# Fitting a nanobody to UPF0235 protein ASD45_18415

This site on UPF0235 protein ASD45_18415, from Hyphomicrobiales, mixes nonpolar side chains with acids, arginines and exposed backbone. The chemical problem is to cover the greasy surface while compensating the nearby polar groups for any water they lose.

All structures and binding outcomes here are computed predictions, untested by experiment.

Target sequence: MNPRPWLAVAGGVMLEVRLTPKGGRDAIDGVETLSDGRSVLKVRVRAAPREGEANEALCRLIAKSLSVALRDVALTGGATSRVKRLTISGDAPRLIAALEKLGASR

Starting nanobody sequence: QVQLQESGGGLVQAGGSLRLSCTTSGFTDPDGLVSWFRQAPGEEREFVGAIIKIVDETYYADSVKGRFTISRDNAKNTFYLQMNSLKTEDTAVYYCAAHASPFTQMSQAKFMQYWGQGTQVTVSS

A model of the two together, with the target as the first chain:
Amino acid sequence: MNPRPWLAVAGGVMLEVRLTPKGGRDAIDGVETLSDGRSVLKVRVRAAPREGEANEALCRLIAKSLSVALRDVALTGGATSRVKRLTISGDAPRLIAALEKLGASR
Amino acid sequence: QVQLQESGGGLVQAGGSLRLSCTTSGFTDPDGLVSWFRQAPGEEREFVGAIIKIVDETYYADSVKGRFTISRDNAKNTFYLQMNSLKTEDTAVYYCAAHASPFTQMSQAKFMQYWGQGTQVTVSS
């Protein structure tokens, strides 16, 4: 069983992301299985590795990519970790469909 | 540190029922998962089922669907495996295992972070 890095929860979707700061550009690079077996959505941002800056850039990129307001994207775990937990408020079926498309990209 | 302890194993006749418990301590990740595996002699550990804590969502191997049910009691930090309509092929040592992330491959024993010692279940004909 190969899990997706997203899960429908009350009020939206929970998402696990591996964030790479100073990645040359802001991009979502699809789903990756880490060596410890976790599935993550790979995300690169141009922002520096300072936590506040990279985290803010992550939330903006996710909001844009899912066509939701920035206020609907919350960092709910991993503030000091490369692996971040996000909660996205919204219609879970529509959000998951969008995430499936993003996970298929390279 | 995280510790898991199984209990409730024993001898039961085919067609019977048994409930296993997995009591956890130190496992504070609200989003984590608990998986049940079993191992018959000479076999590899086989996935039985799992529960994701934050949504109480359960998953089962095809061989046990409809017969086994996973539940939990948050007040006791305990997860249960209710086994009904038991068959002789269910005879095994049963283990609970855990991972802090719900996004791990729950059916792959090699990725579990924490393990209990196991409890023997024997189903006689």

Numbering runs sequentially along each chain, without an antibody scheme. Each round mutates the binder, starting from the best design so far, and only improvements carry forward.

## CDR3 and its flanking loops

Round 1 makes S101P/P102K in CDR3. Ser101 hydrogen-bonds to target Glu16 and rests against target Arg38, while Pro102 only grazes target Met14 and Arg85. The predicted binding outcome, relative to the starting design, is a large loss. The variant has no reliable pose. Proline lacks serine's hydroxyl and constrains the backbone, but its effect cannot be separated from the lysine's.

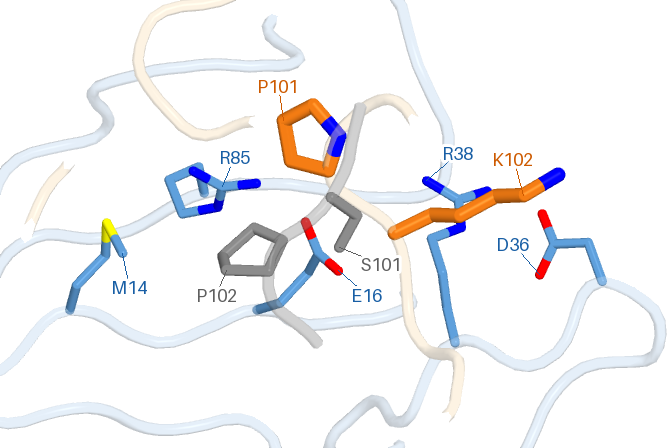
S101P/P102K is laid onto the earlier design's pose, with old side chains gray, new ones orange, and target Met14, Glu16, Asp36, Arg38 and Arg85 blue. Throughout, dashed lines are the polar contacts of just the one model drawn; the text goes by what most predictions agree on, which may be fewer bonds.

Round 2 tries Q105R, where Gln105 forms a backbone-to-backbone hydrogen bond with target Gly37. The mutation is predicted to leave binding about as it is. Arg105 hydrogen-bonds to target Asn2 and lies against it and Pro3, perhaps offsetting the lost Gly37 bond.

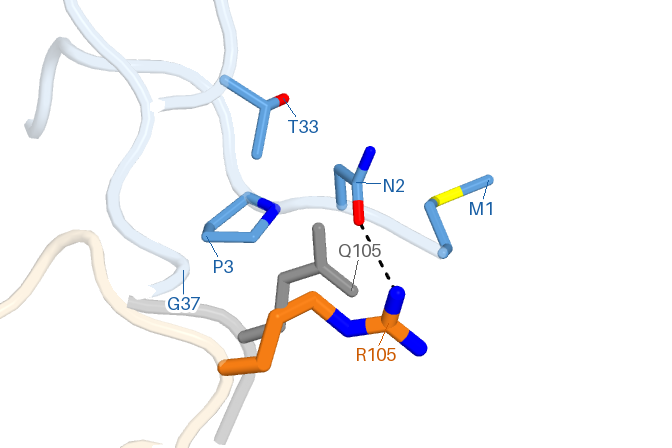
Q105R is shown with target Asn2, Pro3 and Gly37.

Round 3 combines V55M/Q105L, changing the same glutamine along with CDR2's Val55, which touches target Leu7. Compared with the best design so far, this binder shows a large loss of predicted affinity. Its placement is uncertain, so contacts cannot tell us which mutation is responsible.

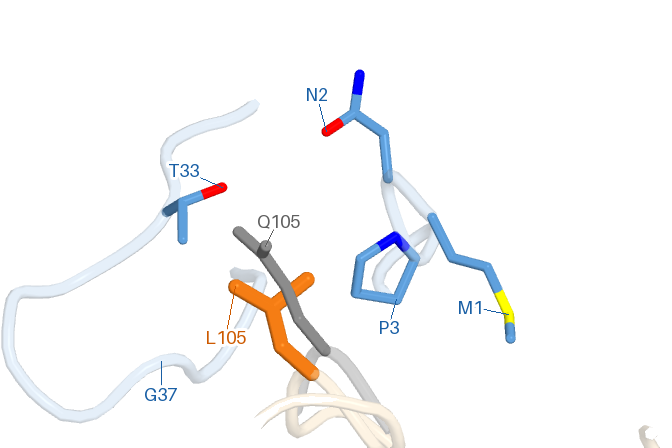
Q105L is shown with target Asn2, Pro3 and Gly37.

Round 4 uses Q105N to shorten the residue bonded to target Gly37. The modelled binding outcome is a wash. Asn105 keeps the bond, as is reasonable for an interaction made by backbone atoms.

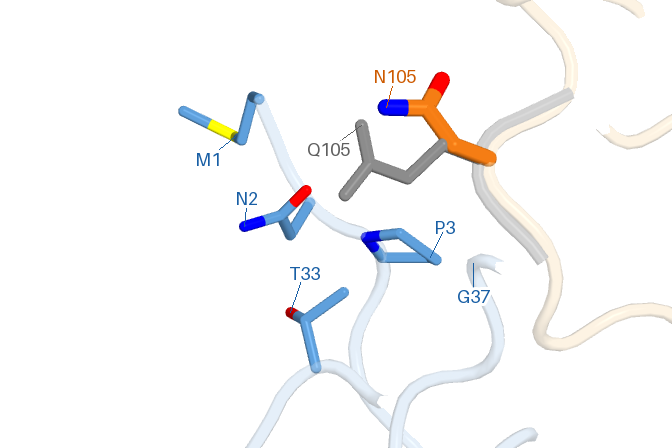
Q105N appears beside target Asn2, Pro3 and Gly37.

Round 5 introduces T104H, where Thr104 lightly brushes target Pro3, Asp36, Gly37 and Arg38. The mutation is predicted to weaken binding greatly. No dependable pose emerges, though a polar ring may be a poor match for this surface.

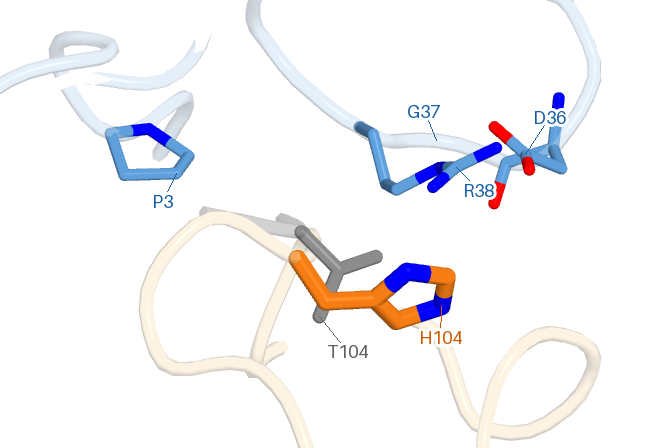
T104H is shown with target Pro3, Asp36, Gly37 and Arg38.

Round 6 makes D31N/S107P. In CDR1, Asp31 touches target Met14 and forms a salt bridge with target Arg85; in CDR3, Ser107 hydrogen-bonds to the backbone of target Met1. Against the best design so far, the variant loses predicted affinity. It cannot be placed reliably, and either the missing charge or the serine's replacement by rigid proline could be the cause.

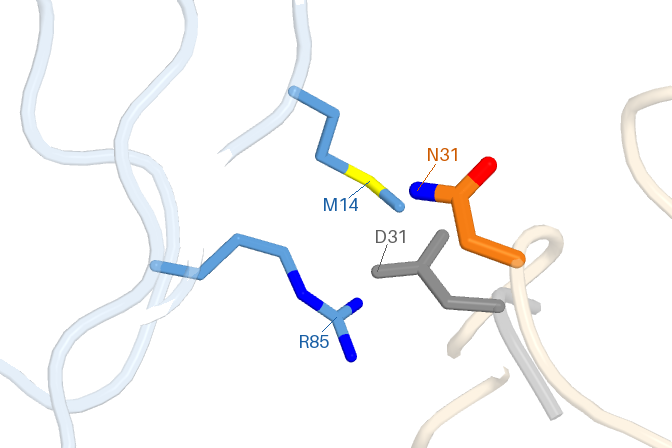
D31N is shown with target Met14 and Arg85.

## The nonpolar patch and the surface around target Gly37

Round 7 tries T104F at the threonine that skims target Gly37 and Arg38. With the best design so far, still the starting one, as the reference, the computed outcome is a draw. Phe104 leans on target Arg38, but binder Gln105 loses its backbone bond to target Gly37, so the two effects may cancel.

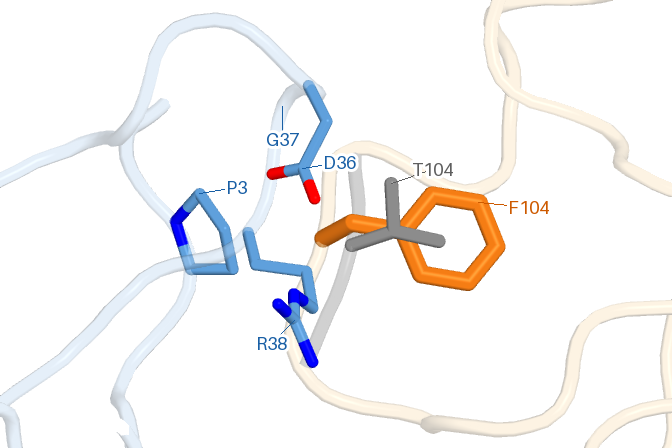
T104F appears beside target Asp36, Gly37 and Arg38.

Round 8 introduces F103H. Phe103 nestles among target Pro5, Trp6, Leu7, Met14 and Glu16, and its backbone hydrogen-bonds to that of target Ser39. The expected effect is to weaken binding sharply. There is no trustworthy pose to inspect, but burying polar histidine in this largely nonpolar patch is plausibly costly.

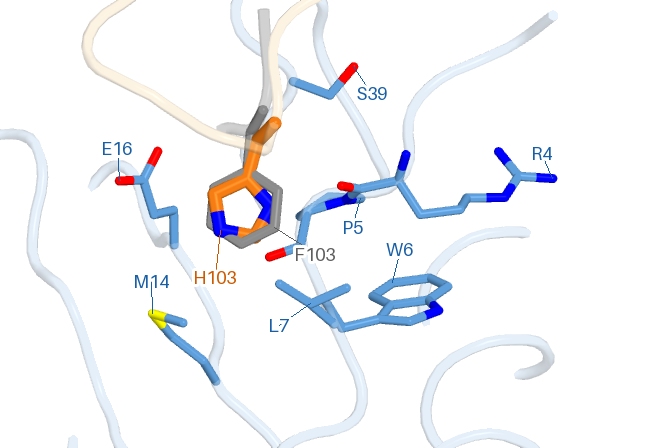
F103H is shown with target Pro5, Trp6, Leu7, Met14 and Glu16.

Round 9 replaces the same ring, in the same patch, with F103L. Compared with the best design so far, predicted affinity is essentially unchanged. Leu103 keeps the bond to target Ser39 and contact with Pro5, Met14 and Glu16, but gives up Trp6 and Leu7. Meanwhile, binder Asp29 and the Ala100 backbone engage target Arg85, and binder Pro102 settles against target Met14. Aromaticity seems dispensable, although these extra contacts may be compensating.

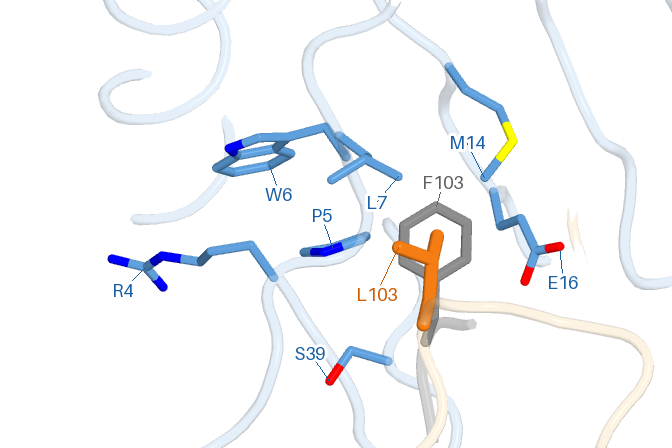
F103L is shown with target Pro5, Met14, Glu16 and Ser39.

Round 10 makes F111Y, adding a hydroxyl to a ring that lies over target Asp36 and Gly37. The predicted binding outcome is a wash. Tyr111 covers the same residues, and its hydroxyl apparently adds nothing useful.

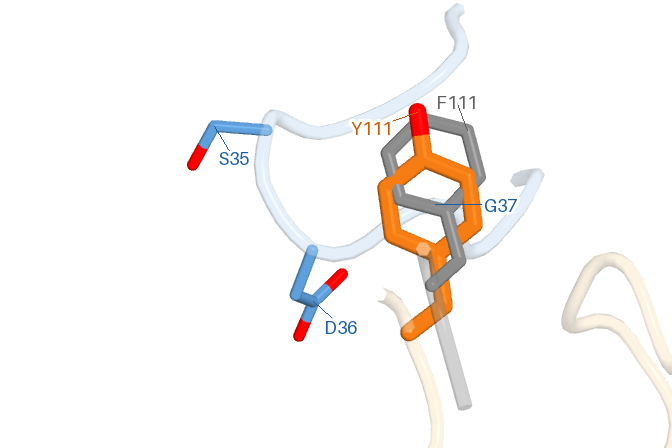
F111Y appears beside target Ser35, Asp36 and Gly37.

Round 11 tries T104I, again replacing the threonine in loose contact with target Gly37 and Arg38. The mutation is predicted to strengthen binding, and it carries forward. Ile104 fits against both residues, and binder Gln105 gains a hydrogen bond to target Asn2. Isoleucine keeps threonine's branched shape while adding hydrocarbon, which may suit this spot better than histidine's polarity or phenylalanine's bulk.

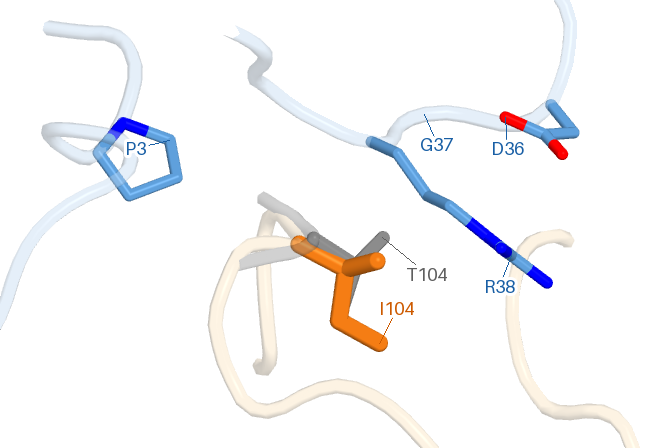
T104I is shown with target Asp36, Gly37 and Arg38.

Round 12 adds F103R to the T104I design, replacing the ring that spans target Pro5, Trp6, Leu7, Met14 and Glu16. Relative to the best design so far, this binder suffers a large drop in modelled affinity. Arg103 still touches target Leu7 and Met14, keeps the Ser39 bond and adds one to the backbone of target Arg4. However, the ring's other packing disappears, as does binder Asp31's contact with target Met14. The new bond probably cannot repay the cost of lost packing and a partly buried charge.

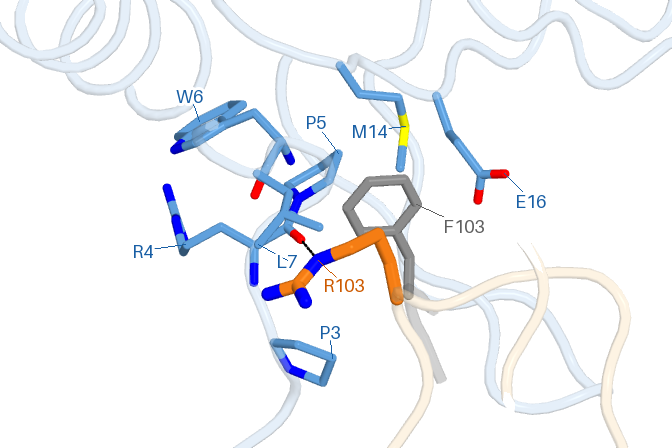
F103R is shown with target Arg4, Pro5, Leu7 and Met14.

## The rim and the target's charged residues

Round 13 makes V55E, where Val55 now rests on target Leu7 and Val9. The computed binding outcome, against the best design so far, is a loss. Glu55 still touches target Val9 and hydrogen-bonds to the backbone of target Ala10, but leaves Leu7. Compact, uncharged valine likely suits these nonpolar neighbours better.

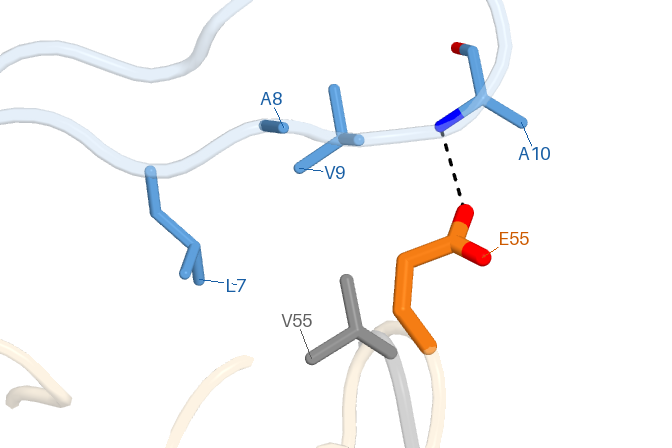
V55E appears beside target Leu7, Ala8, Val9 and Ala10.

Round 14 introduces A100D at a CDR3 alanine that scarcely reaches target Arg85. The expected effect is stronger binding, so the mutation joins T104I. Asp100 forms a salt bridge with target Arg38, and its backbone hydrogen-bonds to target Arg85. Binder Asp29 also pairs with that Arg85, and binder Gln105 settles against target Asn2. Charge complementarity is the likely benefit.

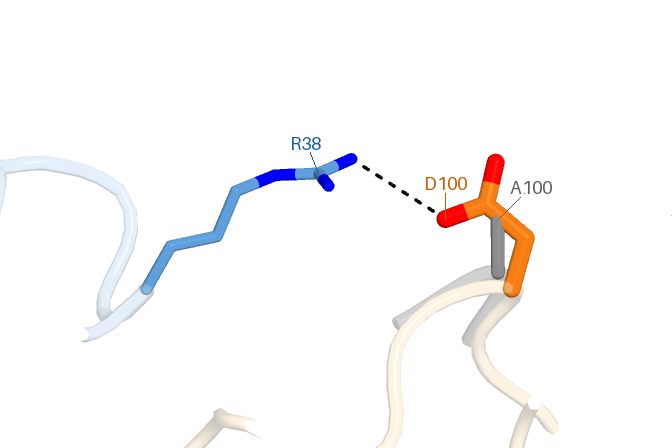
A100D is shown with target Arg38.

Round 15 combines P30D/Q105N. Pro30 in CDR1 has no lasting target contact, while Gln105 touches and hydrogen-bonds to target Asn2. Compared with the best design so far, the variant gains predicted affinity, and both mutations are kept. Asp30 has no consistent target partner either, Asn105 only skims the target's N-terminus and Gly37, and binder Asp29 loses its salt bridge. These contacts do not explain the gain. Q105N alone is neutral in round 4, but on a different background, so neither mutation can take the credit.

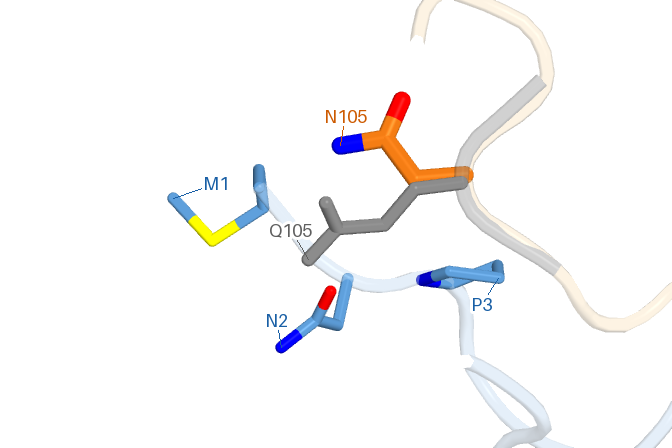
Q105N is shown with target Met1, Asn2 and Pro3.

Round 16 makes D31E/S101E. Asp31 touches target Met14 and forms a salt bridge with target Arg85, while Ser101 hydrogen-bonds to target Glu16. The pair is predicted to weaken binding greatly. Both new glutamates bridge to target Arg85, and Glu101 touches target Arg38, but it also sits close to the target's negative Glu16. Binder Asp100 loses its bonds to both arginines and binder Pro102 leaves target Met14, although binder Asn105 gains a backbone bond to target Gly37. Repulsion and competition among the acids are plausible causes, with neither mutation isolated.

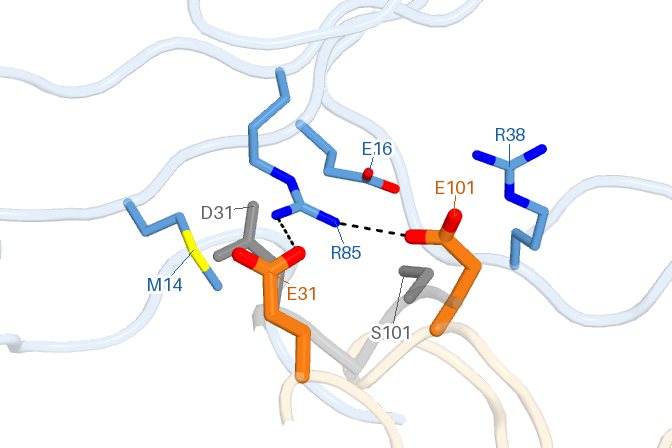
D31E/S101E is shown with target Met14, Glu16, Arg38 and Arg85.

## The whole interface

The best design overall carries P30D/A100D/T104I/Q105N. It has a confidently modelled interface and far better predicted binding than the starting nanobody.

Final sequence: QVQLQESGGGLVQAGGSLRLSCTTSGFTDDDGLVSWFRQAPGEEREFVGAIIKIVDETYYADSVKGRFTISRDNAKNTFYLQMNSLKTEDTAVYYCAAHDSPFINMSQAKFMQYWGQGTQVTVSS

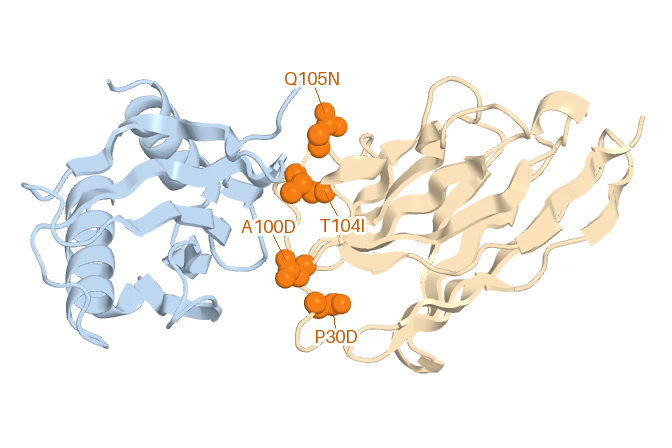
The whole final complex is shown with the target pale blue, the binder pale orange and the side chains that differ from the start as orange spheres.

The predictions favor an interface carried mainly by CDR3. Binder position 103 suits a hydrophobic residue, phenylalanine or leucine, with its backbone paired to target Ser39. Position 104 does best with branched, nonpolar isoleucine against target Gly37 and Arg38. Around this core, the favored design pairs binder Asp100 with target Arg38, Asp31 with target Arg85, and small, neutral Ser101 with target Glu16, though positions 31 and 101 are only tested in double mutants. At the edges, Val55 covers target Leu7 and Val9, position 111 accepts phenylalanine or tyrosine, and position 105 tolerates glutamine, asparagine or arginine.

The predictions disfavor histidine at 103 or 104, arginine at 103 and glutamate at 55. They also warn against the pairs S101P/P102K, V55M/Q105L, D31N/S107P and D31E/S101E. Overall, they favor keeping nonpolar contacts nonpolar and placing acids where they reach the target's arginines while staying clear of its Glu16.